# Reading an antibody interface on an ArsR family regulator

The target was an ArsR family transcriptional regulator from Pseudomonadota. Its binding site combined a largely hydrophobic helical surface with an adjoining loop rich in polar groups. The binder was an antibody Fv, whose heavy and light chains are marked HC and LC.

Target sequence: MAITTIMNEHERLSILHCLAAMNDYGTNNSIIQSVCAQFGNNMTMDKIGSHLHWLEEQGLLKLDNHESYTLAYLTQRGMDVEQGRATQPGVKRPGPR

Starting Fv: VH: EVQLVESGGGLVQPGRSLRLSCTASGFTSIILGDDWVRQAPGKGLEWVAEIKEEGKSYHTEYAESVKGRFTISRDDSKSIVYLQMNSLRTEDTALYYCTRTFIAFSPSGLPLDADVWGKGTTVTVSS VL: DIQMTQSPSSVSASVGDRVTITCRASQSVSKMLNWYQQKPGKAPKLLIYKASNLLSGVPSRFSGSGSGTDFTLTISSLQPEDFASYFCQQLLKKPKTFGGGTKVEME

Predicted complex (target, then binder):
Amino acid sequence: MAITTIMNEHERLSILHCLAAMNDYGTNNSIIQSVCAQFGNNMTMDKIGSHLHWLEEQGLLKLDNHESYTLAYLTQRGMDVEQGRATQPGVKRPGPR
Amino acid sequence: EVQLVESGGGLVQPGRSLRLSCTASGFTSIILGDDWVRQAPGKGLEWVAEIKEEGKSYHTEYAESVKGRFTISRDDSKSIVYLQMNSLRTEDTALYYCTRTFIAFSPSGLPLDADVWGKGTTVTVSS
Amino acid sequence: DIQMTQSPSSVSASVGDRVTITCRASQSVSKMLNWYQQKPGKAPKLLIYKASNLLSGVPSRFSGSGSGTDFTLTISSLQPEDFASYFCQQLLKKPKTFGGGTKVEME
């Protein structure tokens, strides 16, 4: 079992939690980095980009790329995984609410 | 403690301009956006304008009734949000609130959005 | 624009009563609806966000429910400090429209 696998799963869940907190279920990559850091998940912008790409491939969010920033928005399945109503291999299961 | 304080209201004649200021203090978390909301005497609340955070390039939106006449802006270095109101009309008479949406954390550590409202500043447009 | 129809416009109630306030959207707003309390001369205060989530520090007698077009705010046992006006607001689409408000007043 690789510690990097456990870390990746936790970091991906943190991204989903961040997006779920937004009024419109989405925000940019810089805000995602800052919010995740505030609850203990410090990630480089490169790692944020890798996670966002991976999460989009799984259908958990959609990306909207702009010249100076990237927006990410949860899909319905992304919301379900964040709340524990669905599971996604590669994303840590959320704890009790 | 987070706080918003509006200023710059007053009595003006139709066609004139006013600039409202909203001074923010006590915010230590990520700011998601700011809005202006107004309440005419004896009436309900009406959303007026929105400005998003730096991460959304300070994107702005306006109610149709004020589009082209009002401009929302933000100076993060001074922690101030502005509403420039030009070509004022009598129907713009209202108590103007600024509001701020920001990231808060629950006792369990989960991020959630929160908002806060100022006490408002009164604009009266009358001849 | 999404119209928010709030009912009733006022209710007379006594301490201990169960109070139910409804908001109907002219088109689906999913769960993107806030409930606010406003006392005379004061700014609105957020009670419930995303239809059903109780903000920290808000008494548990407040609850929200609904999704799509129909939403309900319930005060399970009215307290003296709950006499106020209540507003819903949808946040899905601009303009971020408010309901017309419900005044809860002492019988």

Numbering runs sequentially along each chain, not by an antibody scheme. On the target, the helical surface included H17, A21, I31, V35 and F39, and the loop ran through M22, N23, D24 and Y25.

All structures and binding effects described here were computed, not measured. Each candidate was built from and compared with the baseline, the best design up to that point.

## 1. HC P111H

Replacing this CDR-H3 proline with histidine was predicted to be damaging. HC P111 had rested against target H17, A21 and F39, placing a compact nonpolar ring on the helical surface. The candidate could not be positioned reliably, so its contacts were unknown, but a polar imidazole may have been a poor match for that patch. The starting Fv remained the baseline.

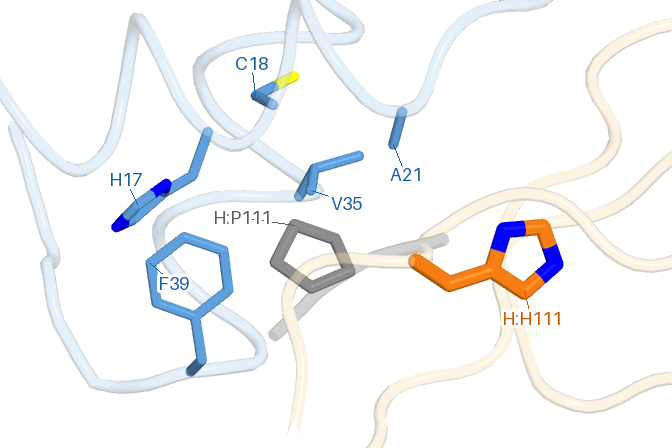
HC P111H overlaid on the baseline pose, with the old side chain in gray, the new one in orange, and target H17, C18, A21, V35 and F39 in blue. These views use one predicted model apiece and draw its polar contacts as dashes; some don't hold up in repeat predictions, and the text doesn't count them.

## 2. HC L32M and HC L110Q

This pair scored below the baseline and was dropped. HC L32 in CDR-H1 had contacted target M22, while HC L110 in CDR-H3 lay against target H17. Methionine is more flexible than leucine and glutamine more polar, so either could have loosened the packing. No dependable structure emerged, and their effects could not be separated.

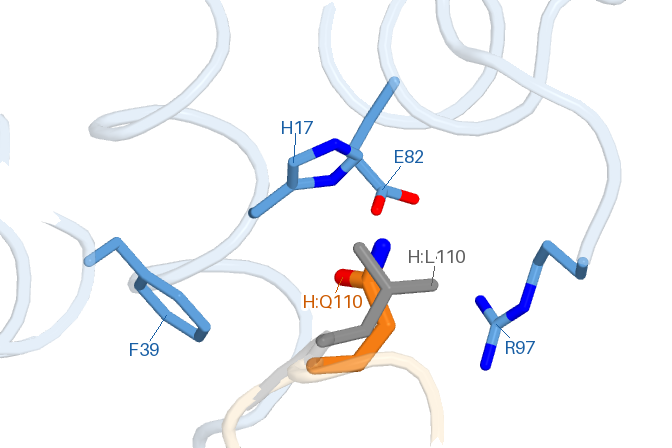
HC L110Q with target H17, F39, E82 and R97.

## 3. HC F105E and HC P111I

Together, these CDR-H3 substitutions were predicted to destabilize the complex, and neither was kept. HC F105 had leaned on target Q38 and F39, sharing the latter with HC P111. Glutamate put a charge where an aromatic ring had been, and isoleucine removed proline's backbone constraint. Either might have been costly, but the candidate's placement was too uncertain to tell.

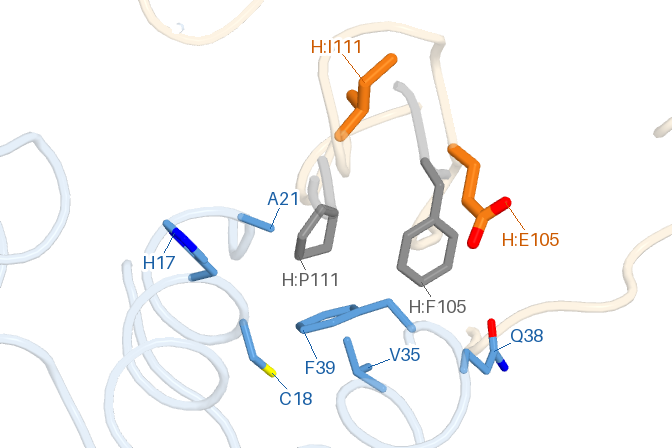
HC F105E and HC P111I overlaid on the baseline pose, near target H17, A21, V35, Q38 and F39.

## 4. LC K50Y

Tyrosine at this CDR-L2 position was inferior by the score. LC K50 had hydrogen-bonded to the backbone of target A20 and M22 while lying alongside N23 and Y25. Lysine's flexible chain and charged tip suit backbone carbonyls, and a rigid ring probably could not reproduce that arrangement, although the new geometry was unresolved. Lysine stayed.

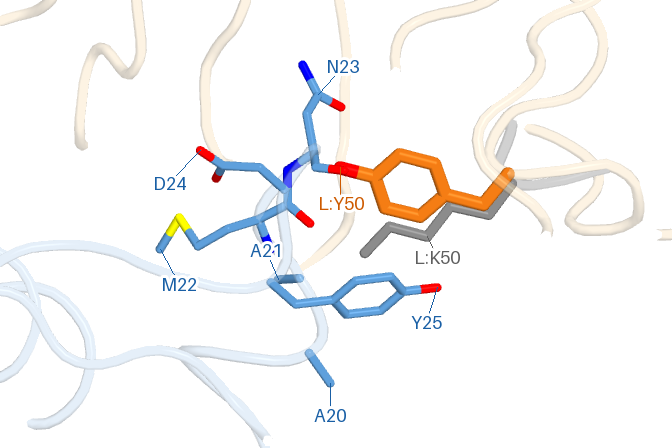
LC K50Y overlaid on the baseline pose, beside target A20 through Y25.

## 5. HC G109I

Exchanging this CDR-H3 glycine for isoleucine was predicted to be damaging. HC G109 had only grazed target F39, and the candidate gave no trustworthy pose, so contacts did not explain the result. Glycine can adopt backbone angles that a branched residue cannot, which may have mattered for the loop's shape. The baseline was unchanged.

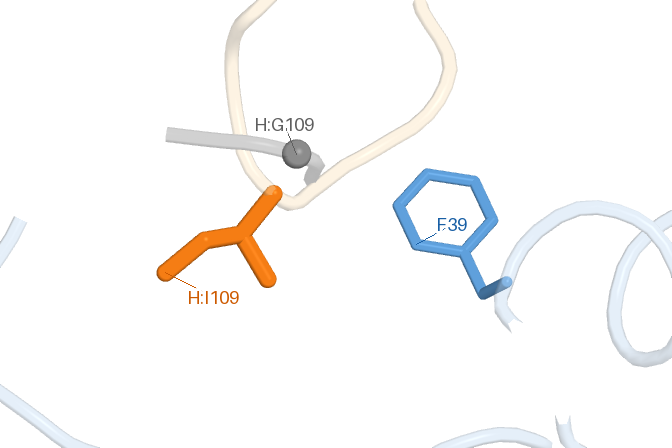
HC G109I next to target F39.

## 6. HC P111L

Leucine in place of HC P111 scored below the baseline and was set aside. It preserved the nonpolar character that suited target A21 and F39, but no reliable model showed whether it reached them. In this Fv, hydrophobicity alone was apparently not enough, and proline's compactness or rigidity may have helped seat the loop.

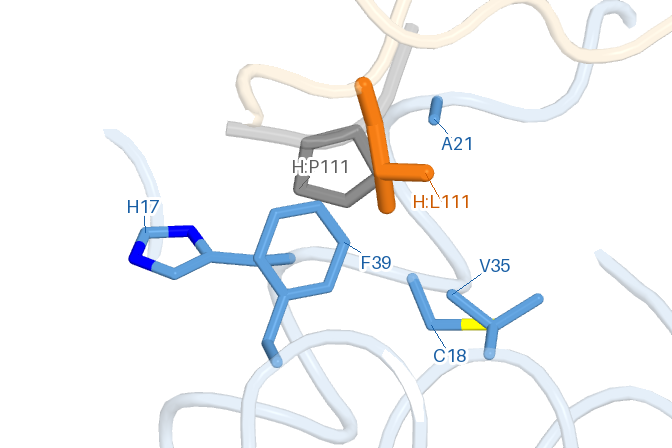
HC P111L among target H17, C18, A21, V35 and F39.

## 7. HC S29G and HC I103V

Trimming both side chains gave a candidate that was inferior by the score, so neither substitution was retained. HC S29 in CDR-H1 had brushed target Q38, and HC I103 in CDR-H3 had made marginal contact with target A21, M22 and V35. The resulting binding mode was unclear. Glycine may have loosened its loop, or valine may have fallen short of the hydrophobic surface.

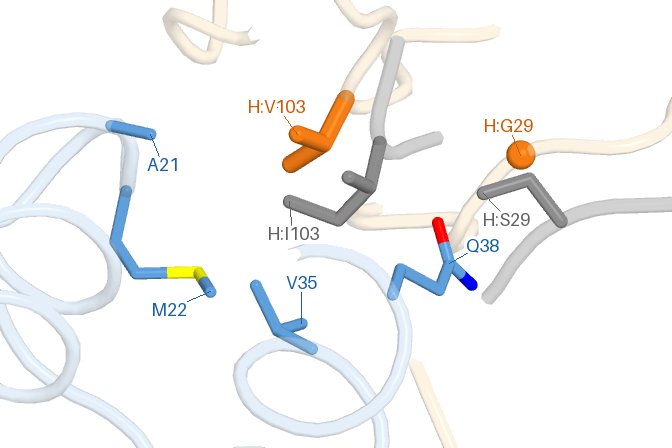
HC S29G and HC I103V with target A21, M22, V35 and Q38.

## 8. LC M32S

Serine at this CDR-L1 position was predicted to be strongly advantageous. LC M32 had only skimmed target N23 and Y25, whereas the serine hydrogen-bonded to the backbone of N23. A small polar side chain plausibly let the light chain settle against the target loop.

The interface also shifted elsewhere. HC D113 gained contact with target M22 and a hydrogen bond to the N23 backbone, and HC L32 reached target I31. Meanwhile, HC K56 lost its salt bridge to target D24 and its bond to the G26 backbone, and LC K50 left target Y25. The new arrangement apparently outweighed those losses, and this candidate became the baseline.

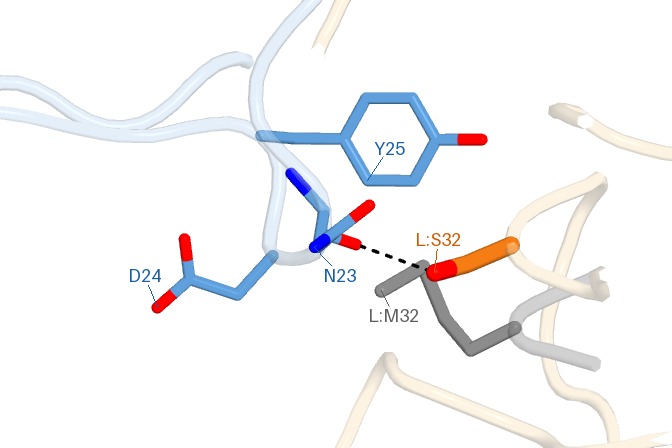
LC M32S beside target N23, D24 and Y25.

## 9. LC L91Q

Glutamine at this CDR-L3 position scored below the new baseline. LC L91 had rested on target N23, and glutamine kept that contact while adding a hydrogen bond. However, HC D113 lost its own packing against N23. An amide must shed water to enter an interface, and the added bond may not have repaid that cost. Leucine was retained.

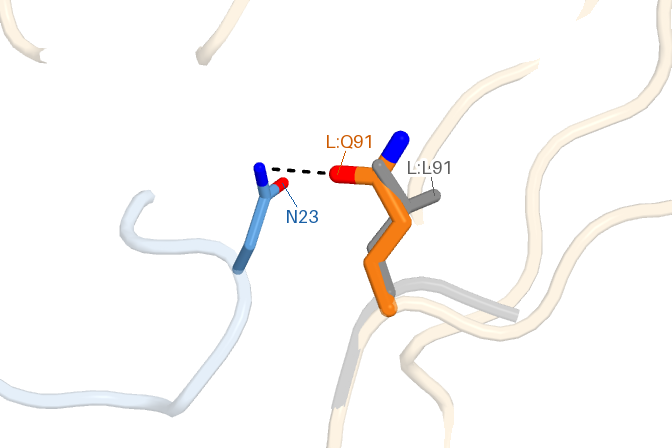
LC L91Q with target N23.

## 10. HC D113S

This CDR-H3 substitution was predicted to stabilize the complex. HC D113 had touched target M22 and N23 and bonded to the N23 backbone. Serine instead engaged the backbone of target A21, hydrogen-bonding through both its main chain and its hydroxyl.

A small neutral residue probably fitted more easily than a carboxylate near the end of the target helix, where exposed carbonyls favor hydrogen-bond donors. Although HC L32 lost contact with target I31, HC D113S joined LC M32S in the baseline.

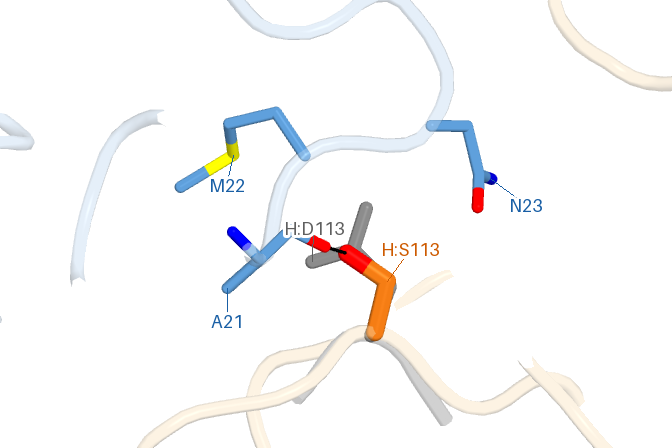
HC D113S alongside target A21, M22 and N23.

## 11. LC S32L

Leucine here was inferior by the score, so serine stayed. The larger side chain packed against target D24 and Y25 but gave up the hydrogen bond to the N23 backbone. Its neighbors lost contacts too: LC S30 and the LC K31 backbone disengaged from target Y25, and LC L92 from target D24. Taken with the earlier methionine, this suggested that nonpolar bulk here hindered the light chain's fit.

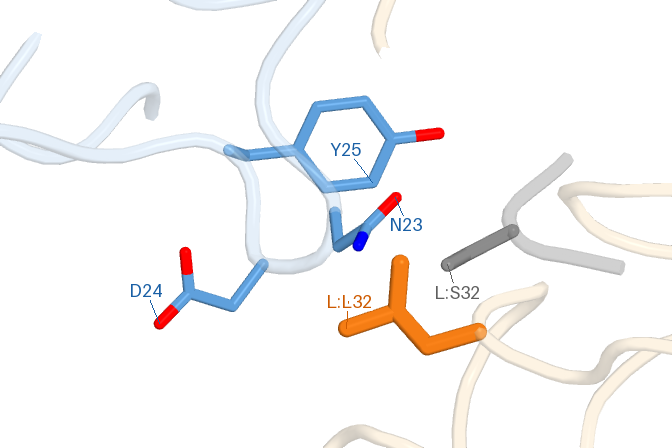
LC S32L beside target N23, D24 and Y25.

## 12. LC S30M

Methionine at this CDR-L1 position was predicted to be tolerated, scoring about level with the baseline. It kept serine's contact with target Y25 and extended to M79. HC L32 regained target I31, while the HC G55 backbone lost a hydrogen bond to target N28. These changes may have offset one another, and the substitution was not adopted.

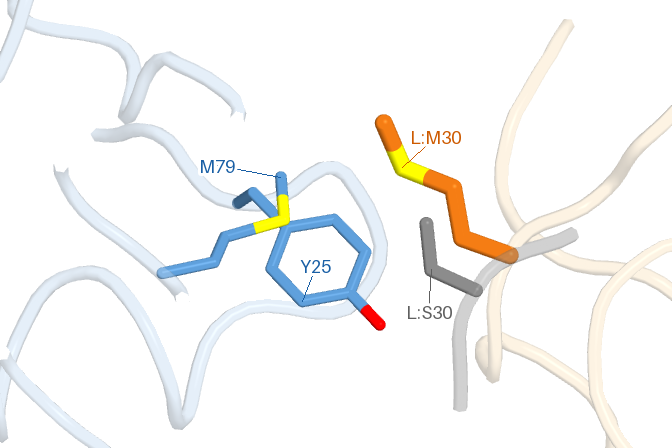
LC S30M with target Y25 and M79.

## 13. HC P111L and LC K31R

This combination left the score essentially unchanged and was not carried forward. HC L111 kept proline's contacts with target A21, V35 and F39, and traded H17 for C18. LC R31 in CDR-L1 preserved the hydrogen bond to target Y25, which used the binder's backbone and so did not require lysine.

Elsewhere, HC E54 met target Y69 and LC K50 met target N23, while HC G55, K56 and L110 lost contacts with target N28, L71 and H17, respectively. HC P111L alone had scored below the starting Fv. The serines acquired since then may have made the interface more forgiving, or LC K31R may have compensated.

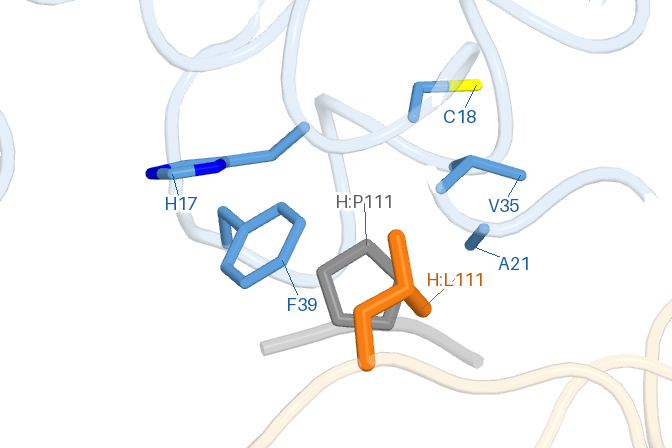
HC P111L among target H17, C18, A21, V35 and F39.

## 14. HC K56D and HC L112V

This pair was superior by the score, and both substitutions entered the baseline. In CDR-H2, HC K56 had contacted target L71 and hydrogen-bonded to Y73, whereas the shorter aspartate lay against target Y69. In CDR-H3, HC position 112 only grazed target A21, whether as leucine or valine.

HC L32 also picked up target I31 and LC K50 picked up target N23, while the HC G55 bond to target N28 disappeared. A modest repacking may explain the gain, but neither substitution could be credited alone.

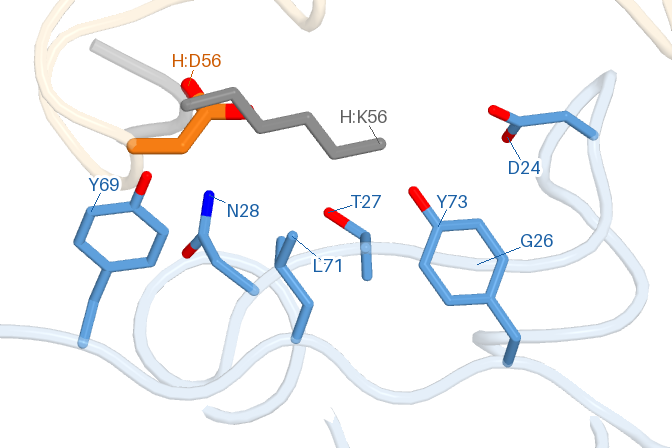
HC K56D near target D24, N28, Y69, L71 and Y73.

## 15. LC S30L

Leucine at LC position 30 was predicted to be tolerated, with no clear advantage. Like methionine, it maintained the contact with target Y25 and added M79, though here LC L92 lost target D24. Reaching M79 again seemed to bring little net benefit, and the baseline kept its serine.

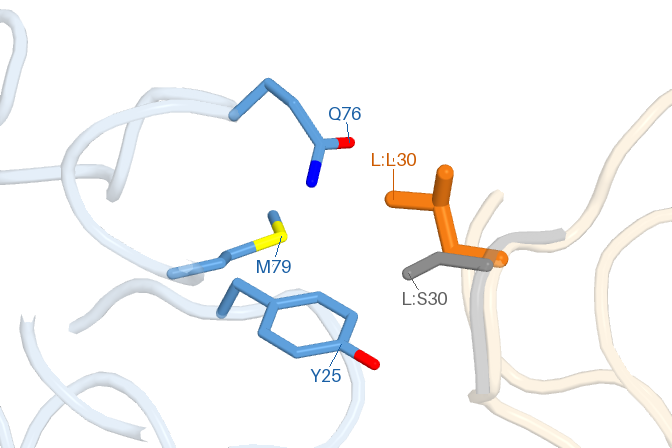
LC S30L with target Y25, Q76 and M79.

## The final design and the target's preferences

The best design overall was candidate 14, which carried LC M32S, HC D113S, HC K56D and HC L112V. It scored far above the starting Fv, and its interface was predicted with confidence.

Final Fv: VH: EVQLVESGGGLVQPGRSLRLSCTASGFTSIILGDDWVRQAPGKGLEWVAEIKEEGDSYHTEYAESVKGRFTISRDDSKSIVYLQMNSLRTEDTALYYCTRTFIAFSPSGLPVSADVWGKGTTVTVSS VL: DIQMTQSPSSVSASVGDRVTITCRASQSVSKSLNWYQQKPGKAPKLLIYKASNLLSGVPSRFSGSGSGTDFTLTISSLQPEDFASYFCQQLLKKPKTFGGGTKVEME

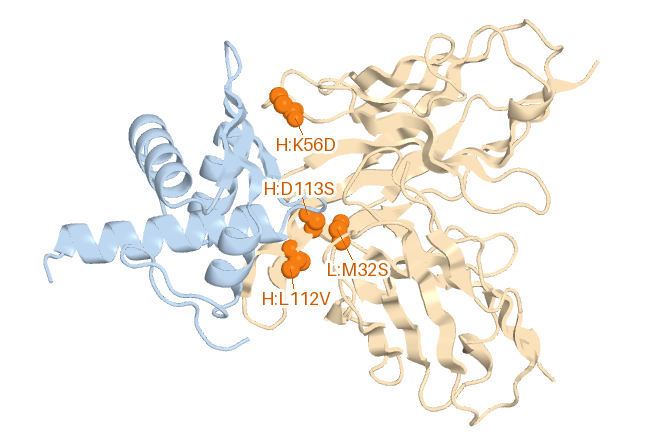
The final complex, with the target in pale blue, the binder in pale orange, and side chains that differ from the start as orange spheres.

On the helical surface, the predictions favored nonpolar side chains. HC I103, F105 and P111 gathered around target F39, HC L110 covered target H17, and HC I30 and L32 met target V35 and I31, respectively. Proline was the safest choice at HC 111, although leucine was tolerated in one combination.

Along target A20 to Y25, they favored hydrogen bonds to the backbone, supplied by small neutral serines at LC 32 and HC 113 and by the long lysine at LC 50. LC L91 and L92 packed against this stretch, and LC K94 formed a salt bridge with target D24. LC 30 accepted serine, methionine or leucine, while aspartate at HC 56 was supported only together with valine at HC 112.

The predictions argued against nonpolar bulk at LC 32, tyrosine at LC 50, glutamine at LC 91, isoleucine at HC 109 and histidine at HC 111. Polar replacements for HC F105 and L110 also looked unfavorable, though each was tested only as part of a pair.